Target, S-adenosylmethionine decarboxylase proenzyme from Pseudomonadota: MTIPAIKNADTGTLAGSGMHILVDHYGSLYLTDVMHIEEALTRAAREAGATILSGKFHKFGGHGGVTGVLLLAESHISIHTWPENDYAAIDIFMCGTTQPDKAVAYLEKHLRPARVEITRVNRGLPEPVVPTV

Starting nanobody, 122 residues: EVQLQASGGGFVQPGGSLRLSCAASGSTSDIHYIGWFRQAPGKEREFVSAISLSGVGNSYYADSVKGRFTISRDNSKNTVYLQMNSLRAEDTATYYCAPRLYGLYGGEYDYWGQGTQVTVSS

Backbone model:
């Protein structure tokens, strides 16, 4: 069966896509400060153009690690810190017309990691059309 | 410059309730949280509760007051409240409210208004 392919190059639009960014922070300054972390994630979401619906943040006993999430109309931002390892795992997932790289930049500036590693994945893309030869 | 005024303290029997108010005036644009602290004679000031002034609105409590105290805010009056229920003798202290500003090592509470005395005794 042969299906002709049509490319949407003129529109430049990818239907249904969301950017999922996994961010690893090493050597950050605020890993036990639940109020600073909440403020930083809140402002990062706004920098990206997201709409905040709600959020929850919790500081553990012991080493004082923090876990938290913001629920967004565009999906979420989450964080989990391990102060004992000088490490934070950050999850930024946003769709629509948001600019998630602005959230990445904001968090780097305001959580002040010594080193950052970033992985980006597009999610929710439709299957590619069959090419015409 | 921000000014915070704590009020609503008083004398109450154990098991009773009080509601404290923290009214903010002046510039509040740099305040991320308003917190309640308390200090008994001869003891260091300790954290009681804080509420975010951001749209998320999360609240935080010291373990010693969790489940008994509730912090809230009235945005129309720029006022934060601390509802204190099931009061105990160890809650006797001068209560202060203070703003939290952004800082390098966990934020700073830079301005201390006058406190309000809470005395819990039979």
């Amino acid at each position: 069966m042969t299906i002709p392919a049509i490319k949407n190059a003129d529109t430049g639009t990818l239907a249904g896509s969301g950017m999922h960014i996994l961010v690893d922070h090493y050597g950050s300054l605020y890993l036990t400060d639940v109020m600073h972390i909440e403020e930083a994630l809140t402002r990062a979401a706004r920098e990206a153009g997201a709409t905040i619906l709600s959020g929850k943040f919790h500081k553990f006993g012991g080493h004082g690690g923090v876990t938290g999430v913001l629920l967004l109309a565009e999906s979420h931002i989450s964080i989990h810190t391990w102060p004992e390892n000088d490490y934070a795992a950050i999850d930024i997932f946003m769709c629509g017309t948001t600019q998630p790289d602005k959230a990445v930049a904001y968090l780097e500036k305001h959580l002040r990691p010594a080193r950052v590693e970033i992985t980006r994945v597009n999610r929710g893309l439709p299957e590619p059309v069959v090419p015409t030869v | 410059e921000v000014q915070l005024q704590a009020s609503g303290g008083g004398f109450v029997q154990p098991g009773g309730s009080l509601r404290l108010s923290c009214a903010a005036s002046g510039s509040t644009s740099d305040i991320h949280y308003i917190g309640w602290f308390r200090q008994a004679p001869g003891k260091e000031r300790e954290f009681v509760s804080a509420i975010s002034l951001s749209g998320v609105g999360n609240s935080y409590y010291a373990d010693s007051v969790k489940g008994r105290f509730t912090i809230s805010r009235d945005n129309s009056k720029n006022t934060v409240y601390l509802q204190m229920n099931s009061l105990r003798a160890e809650d006797t202290a001068t209560y202060y409210c203070a703003p939290r500003l952004y800082g390098l090592y966990g934020g700073e509470y830079d301005y201390w208004g006058q406190g309000t005395q809470v005395t819990v005794s039979s």

Numbering runs sequentially along each chain and follows no antibody scheme. All structures and effects on binding described here are computed predictions, not laboratory measurements.

The site centres on a target helix that displays hydrophobic V34 and M35, acidic E38 and E39, and basic R43. The binder meets it with H32 and Y33 of CDR1, N58 of CDR2, framework Y60, and R100 and Y102 of CDR3. Binder V56, in CDR2, rests on G55 in a neighbouring target strand. Each round modifies the best design so far, called the reference.

## Round 1: position 32

The substitution is H to F at binder position 32, where histidine hydrogen-bonds to target E39 and R43. Swapping it in is predicted to make a far stronger binder, which becomes the reference. F32 lies against target E38, E39 and T42. Covering the carbon portions of these side chains is probably worth more than two exposed hydrogen bonds, for which water competes.

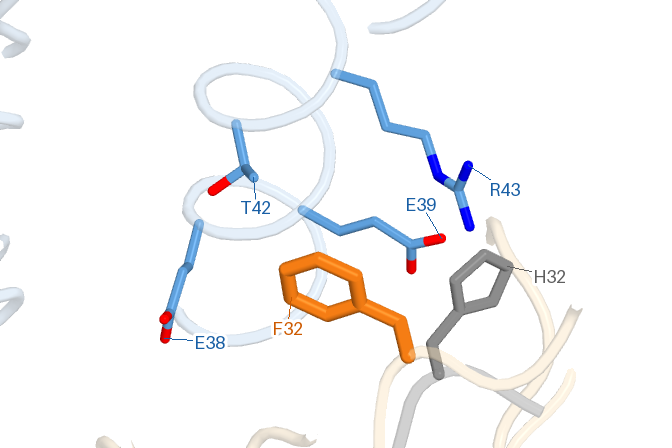
H to F at position 32, with the old side chain gray, the new one orange, and target E38, E39, T42 and R43 blue. Each close-up shows one of several predicted models, with close polar atoms joined by dashes; the text goes by what most predictions agree on, which may be fewer bonds.

## Round 2: positions 32 and 101

F to R at position 32 comes with L to G at 101. F32 covers target E38, E39 and T42, while L101 has no steady partner. The model suggests that affinity ends up far lower, so the reference stands. R32 sits near the like charge of target R46, G101 grazes target E39, and binder Y102 loses target H36 and H110. Repulsion, lost packing and a looser CDR3 could all contribute.

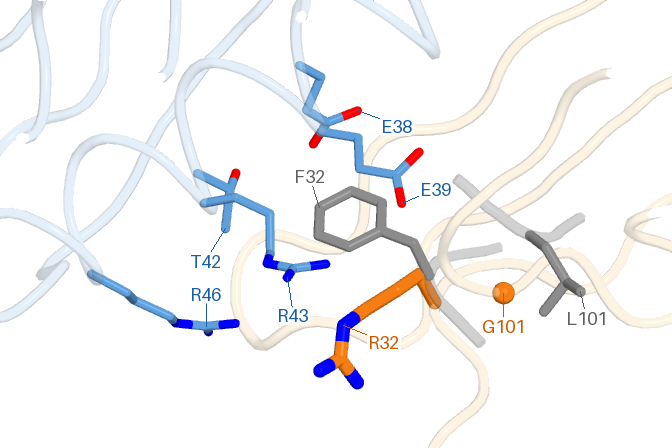
F to R at 32 and L to G at 101, with target E38, E39, T42, R43 and R46.

## Round 3: positions 56 and 102

This round tries V to Y at position 56 and Y to Q at 102. V56 touches target S54; Y102 contacts target H36, E39, R43 and H110. Judged against the reference, predicted binding is about the same, and neither is kept. Y56 reaches target I52, S54, G55 and L70 and hydrogen-bonds to T42, while Q102 retains only R43. A gain may be cancelling a loss.

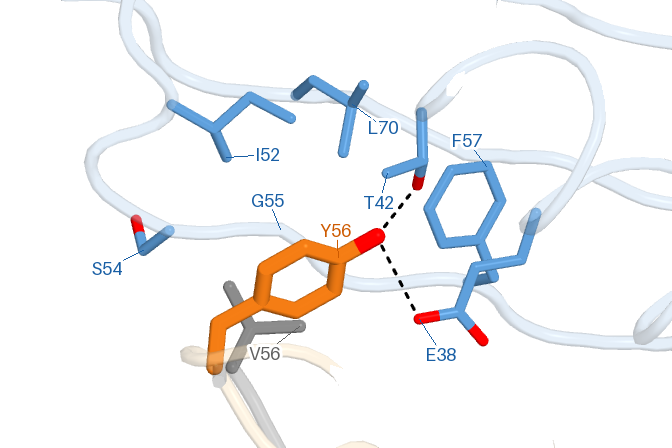
V to Y at 56, with target T42, I52, S54, G55 and L70.

## Round 4: positions 33 and 102

Y to L at position 33 accompanies Y to F at 102. Y33 rests on target M35 and hydrogen-bonds to its backbone and to E38; Y102 touches target H36, E39, R43 and H110. The pair is expected to weaken binding and is dropped. L33 keeps the M35 contact without either hydrogen bond, and F102 meets target E39, T42, R43 and R46. New polar contacts elsewhere apparently fail to compensate, though neither substitution is isolated.

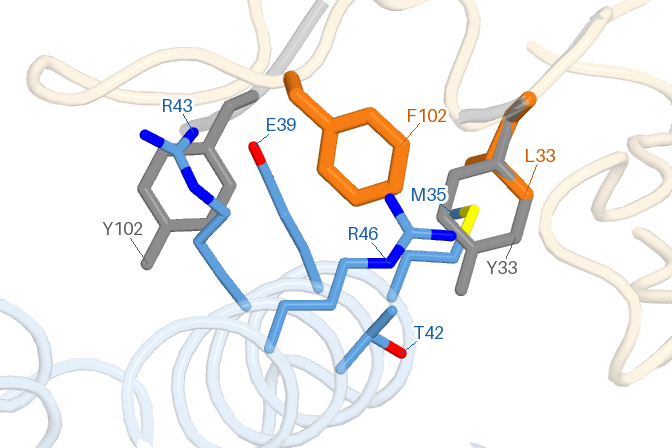
Y to L at 33 and Y to F at 102, with the old binder overlaid on the new pose beside target M35, E39, T42, R43 and R46.

## Round 5: positions 56 and 100

The substitutions are V to L at position 56 and R to M at 100. V56 touches target S54; R100 contacts target M35 and forms a salt bridge with D33. Modelled affinity is higher than before, and both enter the reference. L56 spans target S54 and G55, while M100 keeps M35 but gives up the salt bridge. Fuller coverage of the strand may help, but the credit cannot be divided.

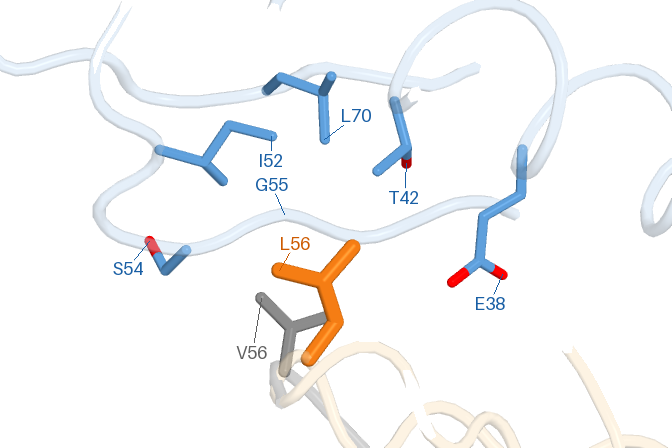
V to L at 56, with target I52, S54, G55 and L70.

## Round 6: positions 32 and 33

F to H at position 32 joins Y to A at 33. Between them, the old rings touch target M35, E38, E39 and T42. Against the reference, the pair confers greatly diminished predicted binding and is discarded. H32 still meets target E38 and E39, but A33 has no steady contact. Stripping CDR1 of packing is the likely cost.

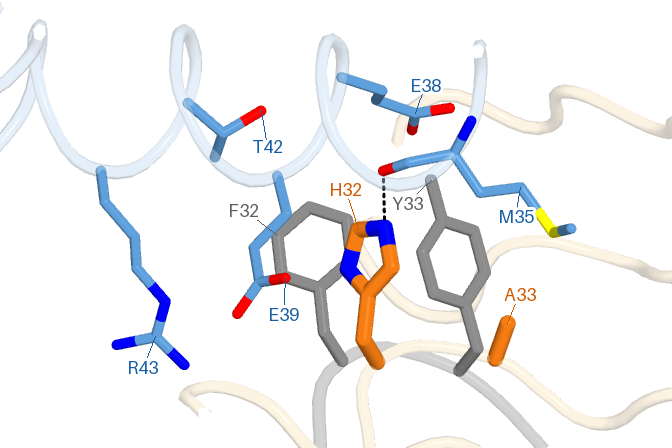
F to H at 32 and Y to A at 33, with target M35, E38, E39, T42 and R43.

## Round 7: position 33

Y to A at position 33 now comes alone, replacing the ring that engages target M35 and E38. The swap is predicted to leave a far weaker binder, so Y33 stays. A33 makes no lasting contact, and binder F32 loses target T42. Binder S52 and S54 gain hydrogen bonds to target E38, but these seem a poor replacement for a large ring.

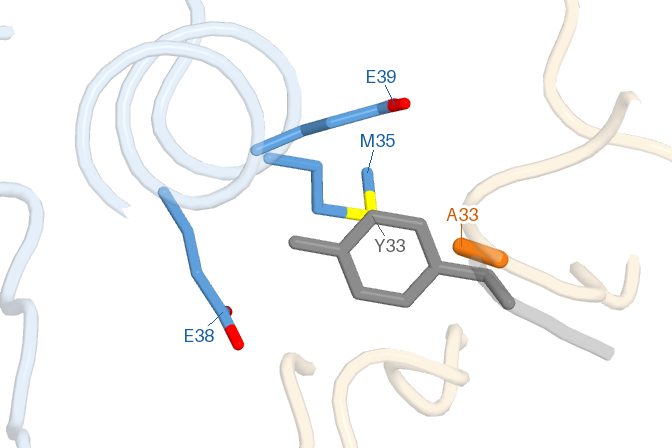
Y to A at 33, with target M35, E38 and E39.

## Round 8: positions 33 and 102

Y to F at position 33 is paired with Y to A at 102. Y33 engages target M35 and E38, and Y102 now touches target E39 and R43. The model leaves affinity about where it was, and the reference holds. F33 lies on target M35 and E38, binder S52 hydrogen-bonds to E38, and A102 only brushes E39. At 33, the ring appears to matter more than its hydroxyl.

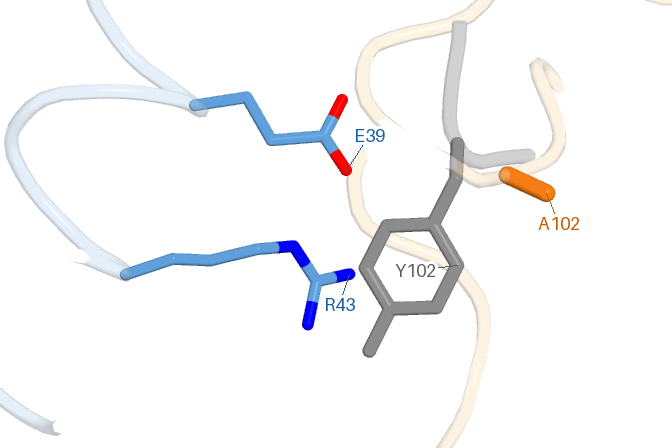
Y to A at 102, with target E39 and R43.

## Round 9: positions 32 and 102

F to H at position 32 comes with Y to G at 102. F32 covers target E38, E39 and T42; Y102 meets E39 and R43. Relative to the reference, computed binding is diminished, and neither is retained. H32 touches target E39 and T42, while G102 offers only a backbone hydrogen bond to E39. Round 1 makes histidine a likely cause, though glycine's flexibility may add to it.

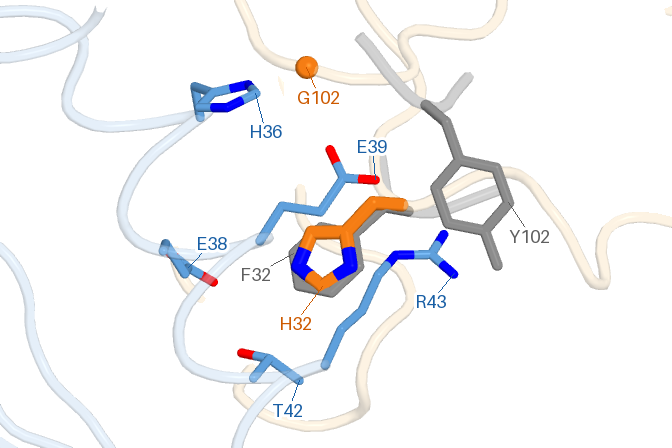
F to H at 32 and Y to G at 102, with target H36, E38, E39, T42 and R43.

## Round 10: positions 33 and 102

The substitutions are Y to W at position 33 and Y to F at 102. The first tyrosine engages target M35 and E38, the second E39 and R43. Together they are expected to give a stronger binder, which becomes the reference. W33 covers target M35 and E38 and hydrogen-bonds to E39. F102 settles against target H36, E39, A40, R43 and H110, with a backbone hydrogen bond to E39. Since F102 also appears in the unfavourable round 4, any benefit from it probably needs a large aromatic at 33.

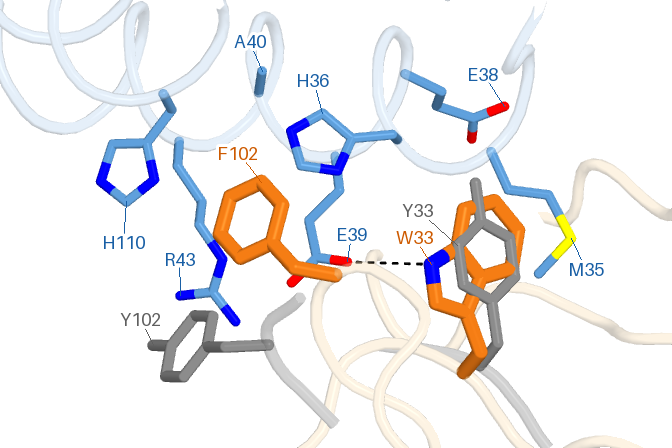
Y to W at 33 and Y to F at 102, with target M35, H36, E38, E39, A40, R43 and H110.

## Round 11: positions 56 and 58

L to K at position 56 accompanies N to E at 58. L56 rests on target S54 and G55; N58 hydrogen-bonds to target E38 and the G55 backbone. The model suggests far lower affinity, and the pair is rejected. The variant cannot be placed reliably, so its contacts are unknown. Repulsion between binder E58 and target E38 is one plausible cause.

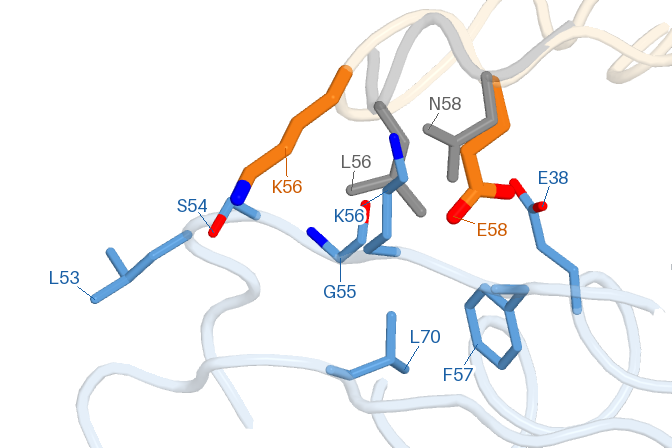
L to K at 56 and N to E at 58, overlaid on the earlier design's pose beside target E38, S54, G55 and K56.

## Round 12: positions 54 and 56

This round tries S to E at binder position 54 and L to P at 56. The serine skims target T42 and R46, and the leucine contacts target S54 and G55. Judged against the reference, predicted binding falls, so neither is kept. E54 forms salt bridges with target R43 and R46, and P56 adds target L70. These gains do not explain the result; proline may strain CDR2, and binder F47 does lose target M35.

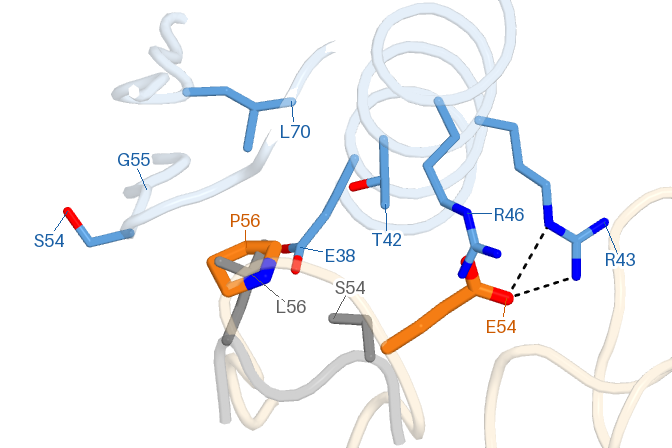
S to E at 54 and L to P at 56, with target R43, R46, S54, G55 and L70.

## Round 13: positions 32 and 54

F to W at position 32 joins S to R at 54. F32 touches target E39 and T42, while the serine grazes T42 and R46. Swapping these in is predicted to weaken the binder, and the reference stands. W32 adds target R43. R54 makes a backbone hydrogen bond to target R46 but brings its positive charge near both R43 and R46. Repulsion is plausible, though tryptophan's bulk cannot be excluded.

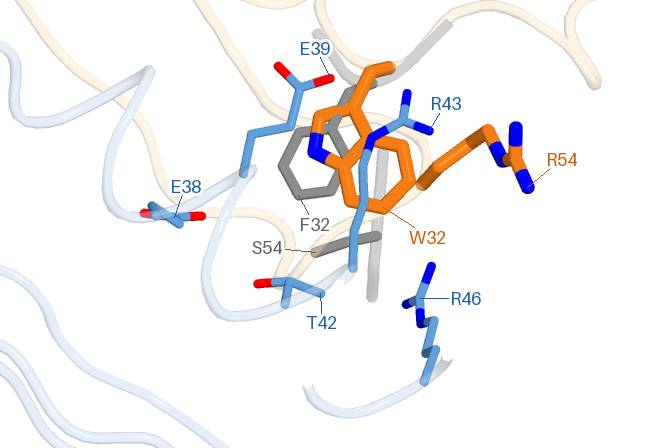
F to W at 32 and S to R at 54, with target E39, T42, R43 and R46.

## Round 14: positions 100 and 104

M to R at position 100 comes with L to P at 104. M100 rests on target M35, and L104 has no steady partner. Modelled affinity stays about where it was, and neither is adopted. R100 keeps M35 and restores the salt bridge with target D33, while P104 brushes target Y30 and R112. Either long side chain seems acceptable at 100.

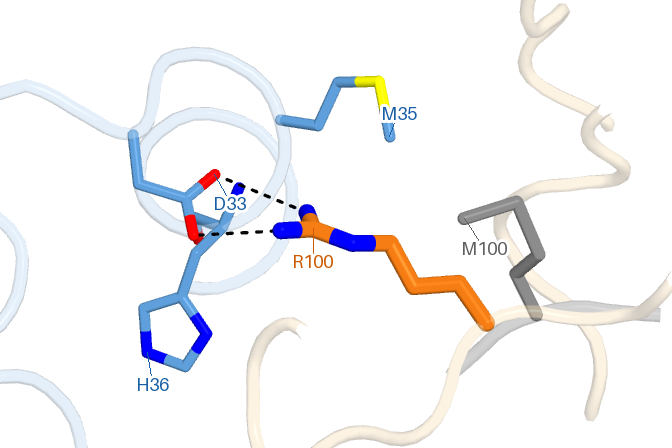
M to R at 100, with target D33, M35 and H36.

## Round 15: position 33

W to A at position 33 replaces a ring that contacts target M35, E38 and E39. Against the reference, it confers diminished predicted binding, so W33 stays. A33 has no steady contact, binder F32 loses target T42, and binder Y60 loses its packing against target E38. As in round 7, the ring appears to support its neighbours as well as covering the helix.

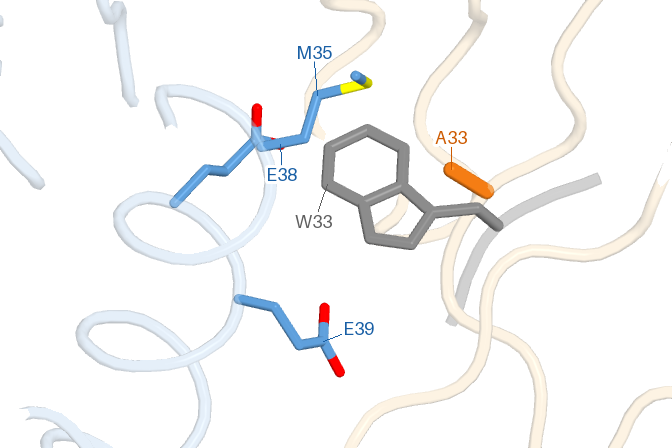
W to A at 33, with target M35, E38 and E39.

## The resulting design

The best design is the reference from round 10, predicted to bind far better than the start and with a confidently modelled interface. It carries H to F at 32, Y to W at 33, V to L at 56, R to M at 100 and Y to F at 102.

Final sequence: EVQLQASGGGFVQPGGSLRLSCAASGSTSDIFWIGWFRQAPGKEREFVSAISLSGLGNSYYADSVKGRFTISRDNSKNTVYLQMNSLRAEDTATYYCAPMLFGLYGGEYDYWGQGTQVTVSS

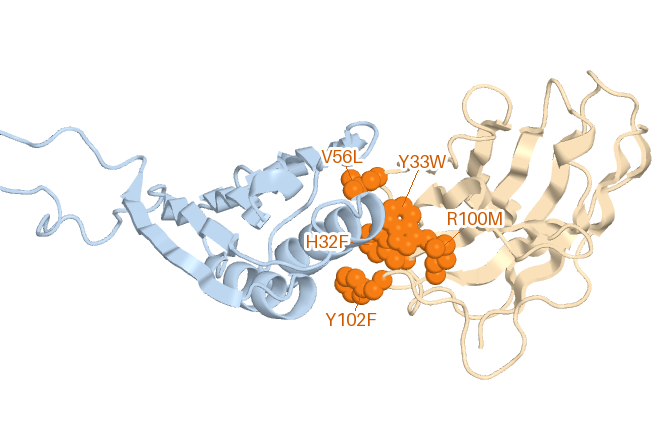
The final complex, with the target pale blue, the binder pale orange and the substituted side chains as orange spheres.

The predictions favor aromatic coverage of the target helix from M35 to R43, despite its many charges. Single substitutions support phenylalanine at binder position 32 and a large ring at 33. Tryptophan at 33 with phenylalanine at 102 is the best pairing tried.

Binder F47, A50, Y60 and M100 surround target M35, though arginine also appears acceptable at 100. Leucine at 56 suits the target strand, and N58 and Y60 are worth keeping for their hydrogen bonds to target E38.

The clearest thing to avoid is alanine at 33. On the less certain evidence of paired substitutions, the predictions also disfavor arginine at 32 or 54 near the target's arginines, lysine at 56 with glutamate at 58, and glutamate at 54 with proline at 56. Added hydrogen bonds and salt bridges do not reliably improve predicted binding here, so aromatic packing should be preserved first.